# A minibinder against a Bacteroidota adenylate cyclase

The binder covers a largely hydrophobic surface of a Bacteroidota adenylate cyclase, made of several strands and a neighbouring helix, with charged residues around the rim. Nothing here has been assayed: all structures and effects on binding are a model's predictions.

Target: MYLIFLIYRKMIEIERKFLIHNLDFLKTIECEKATISQGYLFEDQGKSLRVRVKNTEAFLTLKFGDEAIVREEFEVSISLLYGKCLLEKCAKVLEKDRYTVHIEDLSWEIDVFKGTLFGLCLAEVELKDPTQVIEIPPWVGEEVTQNPDYLNINLIKRL

Starting binder: MTEEKLIEAIDKDPLSPEDIKELIKELIEEYEEKEENGEEIDYSALEALYAMLEAINEYIENQ

The predicted pose of the binder on its target:
């Protein structure tokens, strides 16, 4: 029996995604760095279950929704050992460094991909509203929010 | 010791959709045992696990 009387919580992820062609700006700004390894346990009909190890933390994330900029997700923390064991069962593992930069109340995440995706760099900005007008930093390139080629689930297929 | 059981369950050759379902059920049971023992739990995590269980059930049915 489900505990259907729990406080219902649905997370809404709203983000825009851009290419980055040059990383020199990272030398001059304050940022936080994390190492990320991730894989997918399943994907079907617009839903995906992901395992991710971020530094010393691990997560399971269910993502769903059919809009490129607005997606729904559920996330749970799991033990690092468990996350690593699950990742070893994934046929392909995407690896990247993530730099977090805070600019004018916006959080930018800059992903620098490793391995066979070396040379790919993407920026994502978290929004409170899908119509939010933002100032585009000069180091950001072409917007690729609506391009499915840059979804992580599709990037992992290129490994 | 629950974590060790979960690791043993998923350490099989190869990880099937049914194995993923059992993994999610074990995580749910861990949270529910803590609640039954009066421990403070993260209810948003338990809600996430139930959403994941529903998703894997749909995935298995569509195979």
């Amino acid at each position: 029996m489900y505990l259907i009387f729990l406080i219902y919580r649905k997370m809404i992820e709203i983000e825009r995604k851009f290419l980055i062609h040059n990383l020199d700006f990272l030398k001059t700004i304050e940022c936080e760095k994390a190492t990320i390894s991730q894989g997918y346990l399943f994907e079907d009909q617009g839903k995906s279950l992901r395992v991710r190890v971020k530094n010393t933390e691990a997560f399971l994330t269910l993502k769903f929704g059919d809009e490129a900029i607005v997606r729904e997700e559920f996330e749970v923390s799991i033990s690092l050992l468990y996350g690593k064991c699950l990742l070893e069962k994934c046929a392909k593992v995407l690896e990247k460094d993530r730099y977090t930069v805070h600019i004018e109340d916006l959080s930018w995440e800059i992903d620098v991909f490793k391995g066979t995706l070396f040379g790919l760099c993407l920026a994502e900005v978290e929004l409170k509203d899908p119509t939010q007008v933002i100032e585009i930093p000069p180091w950001v390139g072409e917007e690729v929010t609506q391009n499915p080629d840059y979804l992580n689930i599709n990037l992992i297929k290129r490994l | 010791m629950t974590e060790e059981k979960l690791i043993e369950a998923i350490d099989k050759d190869p990880l099937s959709p049914e194995d993923i379902k059992e993994l999610i059920k074990e995580l749910i049971e861990e949270y529910e045992e803590k609640e039954e023992n009066g421990e403070e739990i993260d209810y948003s995590a338990l809600e996430a696990l139930y959403a994941m269980l529903e998703a894997i059930n749909e995935y298995i049915e569509n195979q």

The binder has 63 residues and three helices. Each trial makes substitutions in the template, meaning the best design so far, and is judged against it.

## Helix 3 and the target's strands

Q: Binder Thr2 has no lasting target contact, while Ala51 rests on target Phe74. Is any binding benefit predicted from T2E with A51V?

A: No predicted benefit, no harm. Val51 reaches target Phe64 as well as Phe74, and Glu2 stays free. Binder Asp11 gains a salt bridge to target Lys89, but Glu47 loses contacts, so the changes may cancel. The template stands.

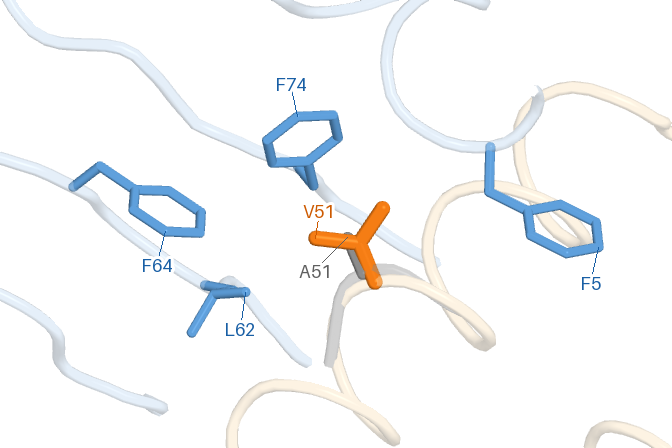
A51V near target Phe64 and Phe74, with the old side chain gray, the new one orange and target residues blue. Dashes in these pictures mark polar contacts in a single prediction; a bond that most other predictions lack is treated as absent in the text.

Q: Binder Leu46 grazes target Leu3, and Ala55 sits against target Leu62. Does the L46K, A55I variant bind more tightly than the template in the model?

A: No, it is predicted to bind far less tightly. Lys46 finds no partner, Ile55 meets target Lys47 and Leu62, and the binder shifts, taking its Glu47 off target Tyr8 and Arg9. The branched isoleucine may be too bulky here, though L46K could share the blame.

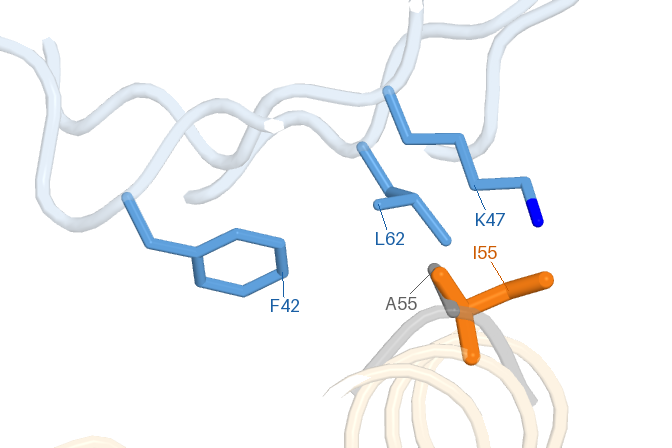
A55I beside target Phe42, Lys47 and Leu62.

Q: Binder Ile24 brushes target Leu49, and Ile56 lies on target Phe42. Do I24E and I56E enhance predicted binding?

A: No, they greatly reduce it. The model cannot place this variant reliably, so its contacts are unknown. Burying carboxylates against hydrocarbon is costly, which plausibly explains the result.

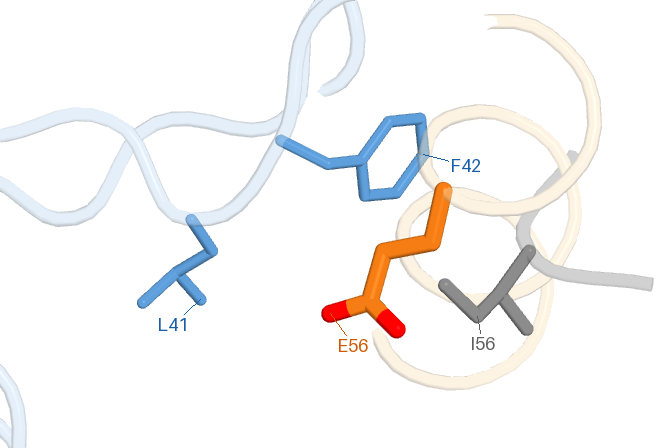
I56E near target Leu41 and Phe42, with the variant laid onto the template's pose.

Q: Binder Leu53 holds no steady target contact, and Glu58 forms a salt bridge with target Lys47. Is L53I with E58H deleterious to modelled binding?

A: Yes, it is predicted to be deleterious. Ile53 still has no partner, and His58 only skims target Asp44, Gln45 and Lys47. Losing the charge pair is the likeliest cause, although isoleucine also favors a helix less than leucine does.

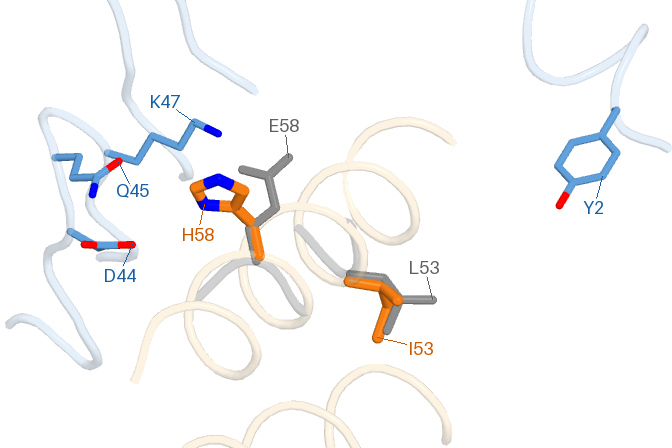
E58H and L53I, shown with target Tyr2, Asp44, Gln45 and Lys47.

## Helix 2 and the edges of the interface

Q: Binder Ala9, in helix 1, makes no regular target contact, while Ala45, in helix 3, touches target Val76. Does the model find any binding benefit from A9L with A45G?

A: Yes, a predicted benefit, and this variant becomes the template. Leu9 remains off the target, and Gly45 only grazes target Glu75 and Val76. Binder Ile7 gains target Tyr82, but Leu23 loses it, and Glu3 and Glu47 give up hydrogen bonds. These contacts do not explain the gain, and neither substitution can be credited alone.

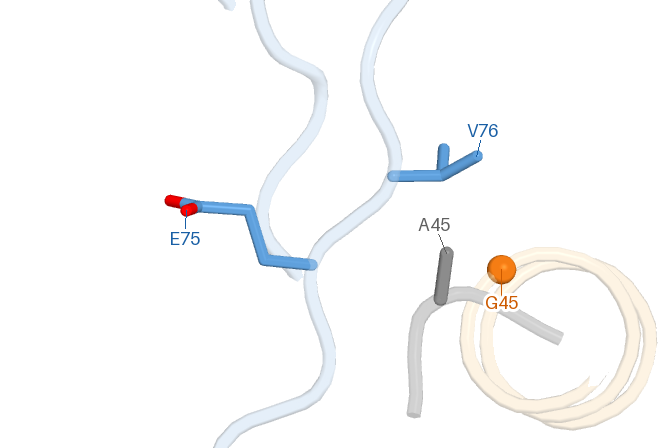
A45G next to target Glu75 and Val76.

Q: Binder Leu23 leans on target Leu86, while Leu46 now has no stable partner. Is the L23R, L46A variant expected to bind more tightly than the template?

A: No, less tightly in the prediction. Arg23 lies against target Tyr82 instead of Leu86, and Ala46 stays clear. Helix 1 rearranges its contacts, with binder Ile7 leaving target Leu81 and Tyr82. A charge probably suits this oily patch poorly.

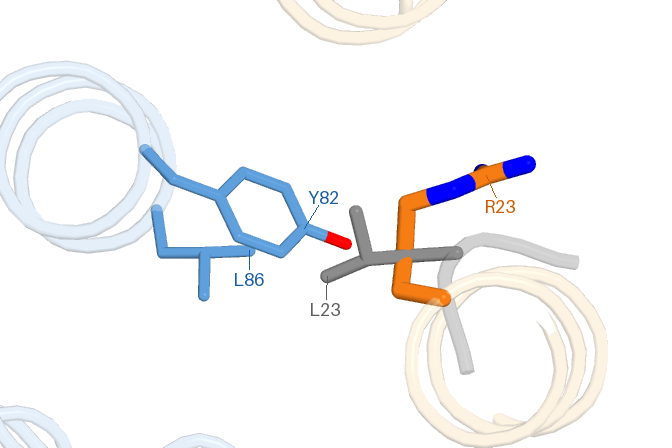
L23R with target Tyr82 and Leu86.

Q: In helix 3, binder Tyr43 rests against target Phe5, and Tyr50 has no persistent contact. Does the Y43A, Y50R variant enhance computed binding?

A: No, it reduces it. Neither new side chain holds on to the target, and binder Ile7 loses target Tyr82. Removing the ring from Phe5 may matter, as may whatever support the tyrosines give the binder's fold.

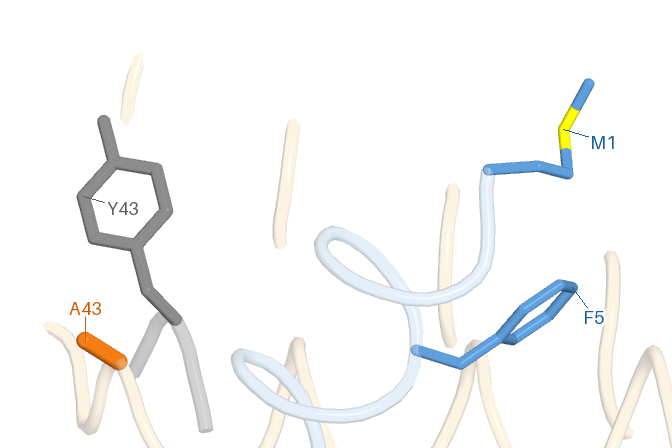
Y43A near target Met1 and Phe5.

Q: Binder Leu27 lightly touches target Leu60 and Ile78, and Asn62 just reaches target Asp44. Is L27N with N62H predicted to be deleterious?

A: Yes, modelled binding suffers. His62 hydrogen bonds to Asp44 and meets target Gln45, while Asn27 only brushes target Tyr82. Binder Ile7 again leaves target Leu81 and Tyr82. A hydrogen bond at the rim apparently cannot repay a polar residue among hydrophobic ones.

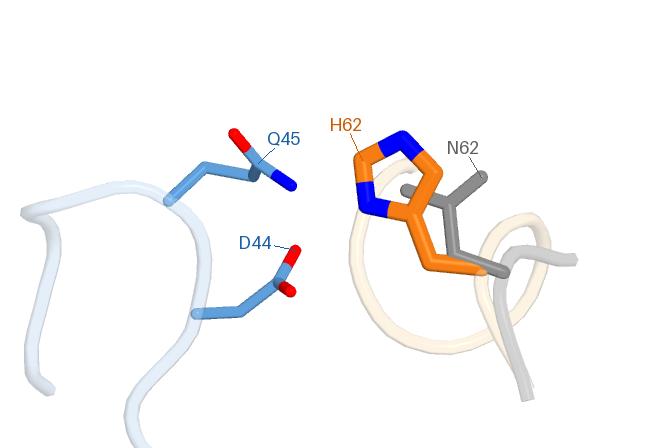
N62H beside target Asp44 and Gln45.

Q: Binder Ile24 skims target Leu49, and Tyr59 covers target Phe42 and Asp44. Is there a computed binding benefit from I24L with Y59V?

A: No predicted gain and no real loss, so the template stays. Leu24 grazes target Leu60, and Val59 keeps both of the tyrosine's partners. Position 59 seems not to need a ring.

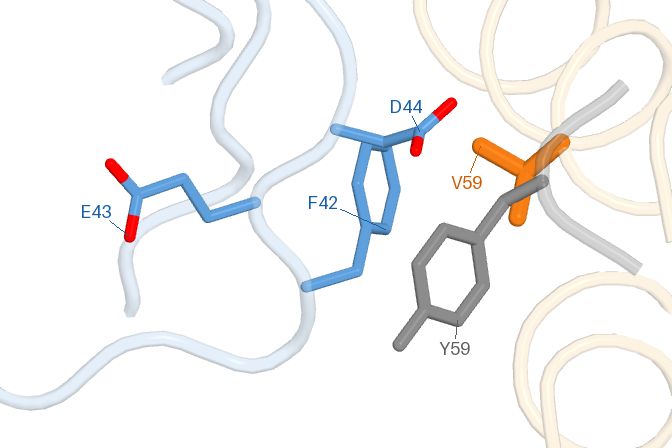
Y59V alongside target Phe42, Glu43 and Asp44.

Q: Binder Leu23 contacts target Leu86, and Ala51 contacts target Phe74. Does the L23F, A51V variant bind more tightly in the model?

A: Yes, it is predicted to bind more tightly, and both substitutions enter the template. Phe23 spans target Tyr82 and Leu86, Val51 stays on Phe74, and binder Glu3 regains its hydrogen bond to target Ser79. The ring probably fills this patch better than leucine. A51V brought no gain alongside T2E, which points toward Phe23, but the partner and template both differed there.

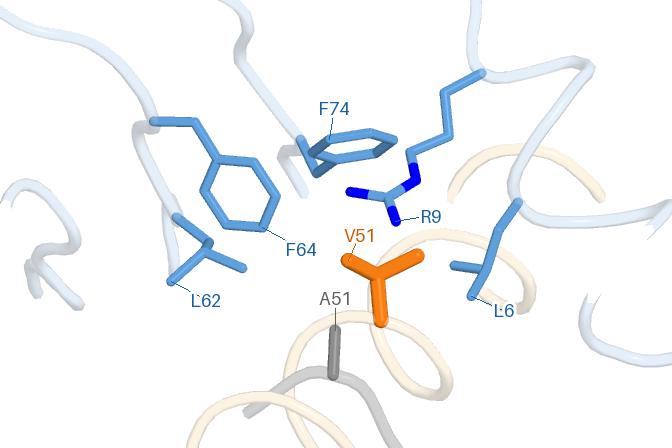
A51V with target Leu62, Phe64 and Phe74.

## Helix 1 and the target helix bearing Tyr82

Q: Binder Ile10 nestles among target Tyr82, Cys85 and Leu86, and Ile20 touches target Leu41. Do I10K and I20T enhance modelled binding?

A: No, predicted binding falls. Thr20 keeps Leu41, but Lys10 trades its hydrophobic contacts for a backbone hydrogen bond to target Lys89. Binder Ile7 also loses target Leu81 and Tyr82, suggesting that Ile10 helps seat the whole helix.

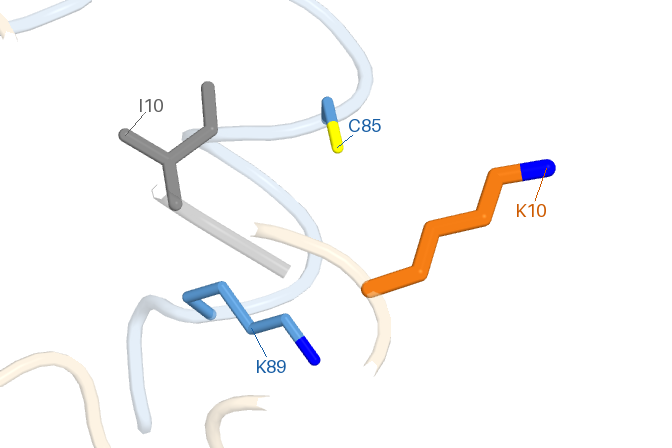
I10K near target Cys85 and Lys89, with the old binder laid onto the new pose.

Q: Binder Leu6 lies against target Tyr82, and Tyr50 brushes target Phe5. Is L6I with Y50F deleterious in the model?

A: No, it is predicted to be neutral, and the template is kept. Ile6 retains Tyr82, Phe50 meets target Leu3, and binder Glu30 gains a hydrogen bond to Tyr82. Both substitutions preserve size and hydrophobic character, which probably explains the tolerance.

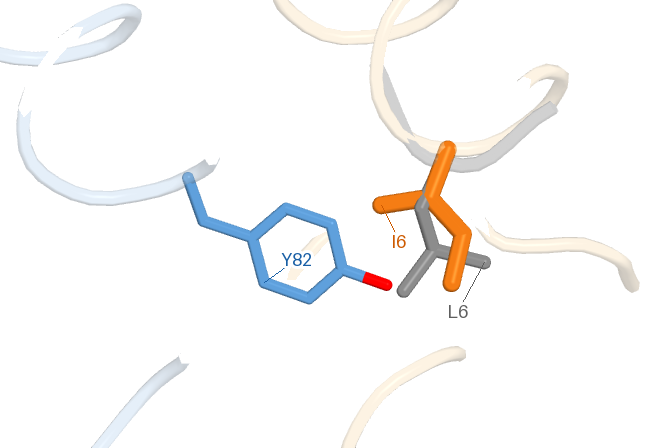
L6I against target Tyr82.

Q: Binder Phe23 bridges target Tyr82 and Leu86, while Glu47 now only skims target Tyr8 and Arg9. Is any binding benefit expected from F23I with E47S?

A: None. The pair is a predicted liability. Ser47 hydrogen bonds to the backbone of target Ile4, but Ile23 scarcely reaches Leu86, and binder Asp11 loses its salt bridge to target Lys89. Isoleucine may be too short to replace the ring.

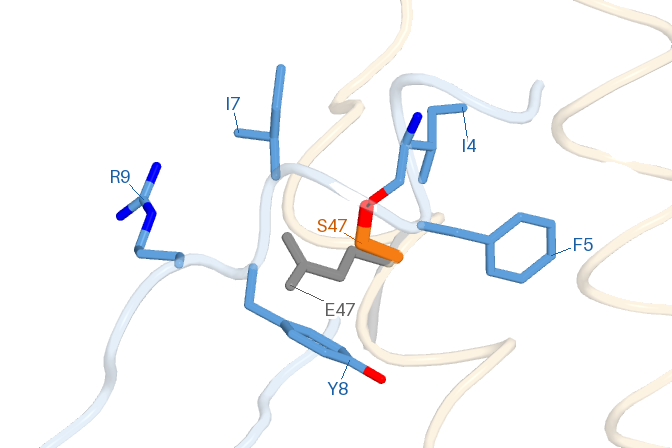
E47S among target Ile4, Phe5, Tyr8 and Arg9.

Q: Binder Leu6 touches target Tyr82. Asp11, in the following loop, rests on target Cys85 and pairs with Lys89. Is the L6W, D11W variant predicted to bind more tightly?

A: No, less tightly in the model. Trp6 covers Tyr82 and Cys85, but Trp11 only grazes Lys89, and binder Glu3 loses target Ser79 and Tyr82. The large rings may crowd helix 1, and the salt bridge is gone too.

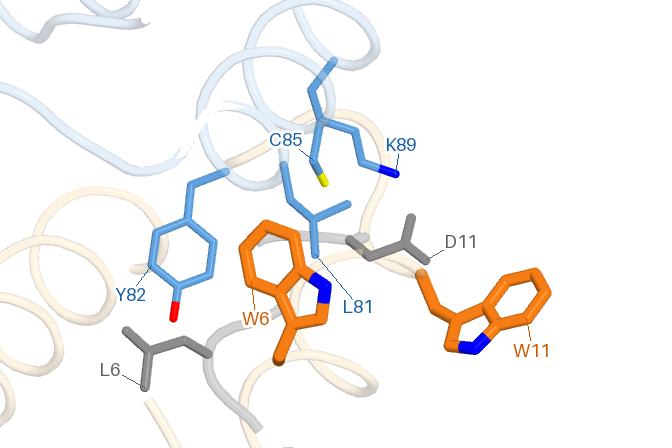
L6W and D11W along target Leu81, Tyr82, Cys85 and Lys89.

Q: Binder Glu3 hydrogen bonds to target Ser79 and touches Tyr82, while Ile10 contacts target Tyr82, Cys85 and Leu86. Does the E3A, I10V variant enhance predicted binding?

A: No, it weakens it. Ala3 hardly reaches Tyr82. Val10 keeps Cys85 and gains a backbone hydrogen bond to target Lys89, but lets go of Tyr82 and Leu86, and binder Asp11 loses its salt bridge. As with lysine, position 10 seems to miss isoleucine's hydrophobic fit, though E3A may contribute.

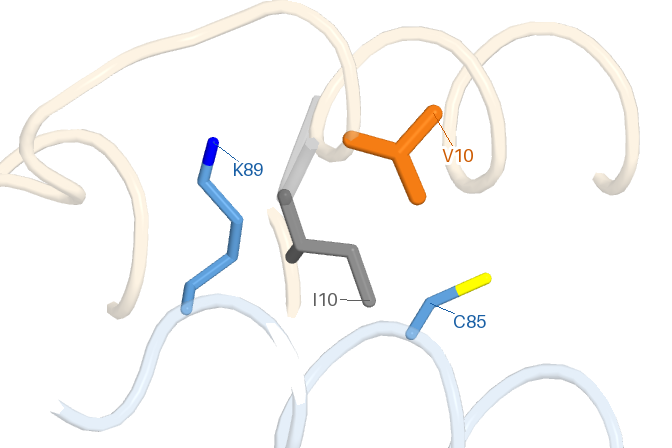
I10V beside target Cys85 and Lys89, with the old binder superimposed on the new pose.

## The middle of helix 3

Q: Binder Leu49 sits on target Val76, and Tyr50 lightly touches target Phe5. Is L49N with Y50W deleterious to computed binding?

A: Yes, severely so in the prediction. Asn49 only brushes Val76, Trp50 finds no lasting partner, and binder Ala48 loses target Glu75. Asparagine is polar and a poor helix former, so it probably spoils this hydrophobic contact, but the tryptophan could also be responsible.

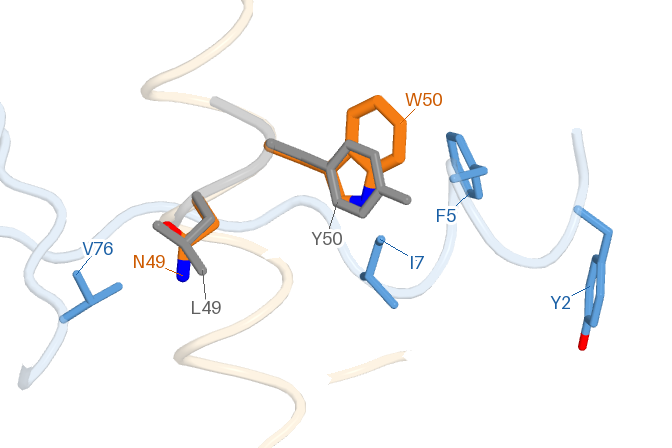
L49N and Y50W with target Phe5, Ile7 and Val76.

Q: Binder Leu6 contacts target Tyr82, and Ile56 contacts target Phe42. Does L6I with I56V bring any predicted binding benefit?

A: Neither benefit nor harm is predicted, and the template holds. Both new residues keep their partners. Set beside the glutamate variant, this suggests that position 56 can shrink a little if it stays hydrophobic.

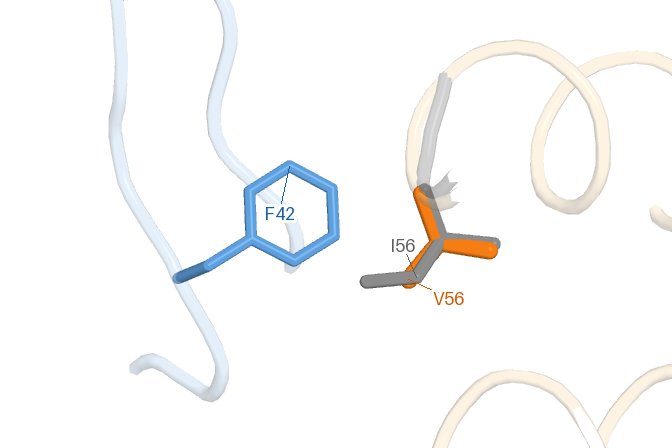
I56V against target Phe42.

Q: Binder Asp11 touches target Cys85 and forms a salt bridge with Lys89, while Ala48 lies on target Phe74 and Glu75. Does the D11A, A48N variant bind more tightly in the model?

A: No, about as tightly by prediction, so it is not carried forward. Ala11 makes a backbone hydrogen bond to Lys89, and Asn48 keeps alanine's partners while hydrogen bonding to the Glu75 backbone. Either the salt bridge is dispensable or the new bonds compensate.

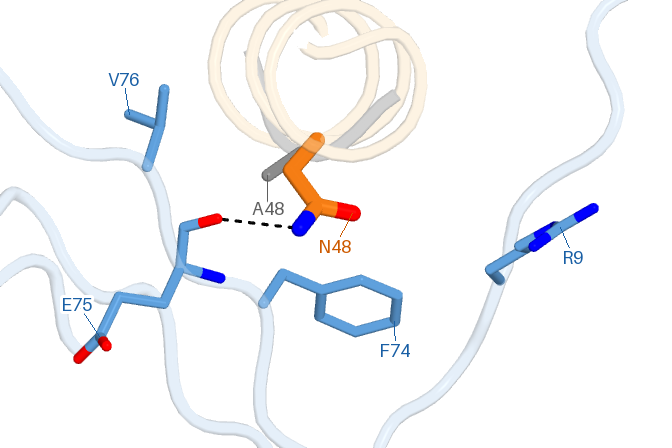
A48N near target Phe74, Glu75 and Val76.

Q: Binder Phe23 rests on target Tyr82 and Leu86, and Ala48 on target Phe74 and Glu75. Do F23Y and A48M enhance modelled binding?

A: No, they sharply reduce it. No trustworthy pose emerges, so any reason is tentative. Tyrosine could bury a hydroxyl in a nonpolar patch, or methionine could be too long for a site that accepts alanine and asparagine.

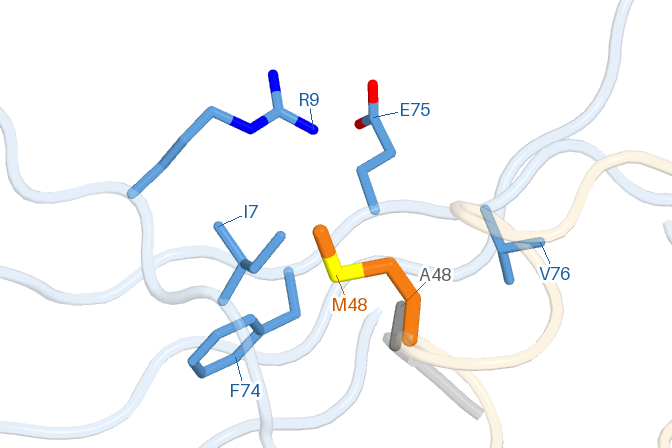
A48M with target Arg9, Phe74, Glu75 and Val76.

## What this target asks of a binder

The best design comes from trial 10 and carries A9L, L23F, A45G and A51V. It is predicted to bind far better than the starting binder, with a confidently modelled interface.

Final binder: MTEEKLIELIDKDPLSPEDIKEFIKELIEEYEEKEENGEEIDYSGLEALYVMLEAINEYIENQ

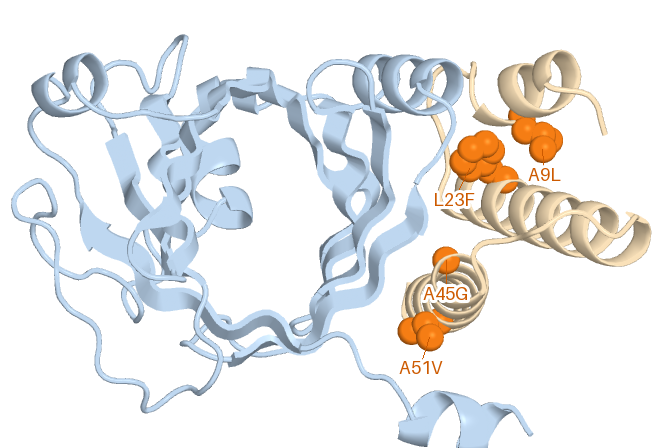
The final complex, with the target pale blue, the binder pale orange and side chains that differ from the start as orange spheres.

Every trial pairs substitutions, so preferences at single positions are inferences. On the target's helix, the predictions favor binder Ile10 and Phe23 against Tyr82 and Leu86, supported by Ile7, Leu27 and either leucine or isoleucine at position 6.

On the strands, they favor a hydrophobic face of helix 3: binder Leu49 on target Val76, Val51 on target Phe74, a small Ala55 on target Leu62, and isoleucine or valine at 56 on target Phe42. Binder Met52, never varied, sits centrally among target Leu49, Leu60, Leu62 and Val76. Position 59 accepts tyrosine or valine, and position 48 alanine or asparagine.

At the rim, the predictions favor keeping binder Glu58 opposite target Lys47 and the tyrosine at binder position 43, while Asp11 appears replaceable. They argue against charged or polar side chains at the hydrophobic positions 10, 23, 27, 49 and 56, against much added bulk at 6, 48 and 55, and against giving up hydrophobic contact for a hydrogen bond at the edge.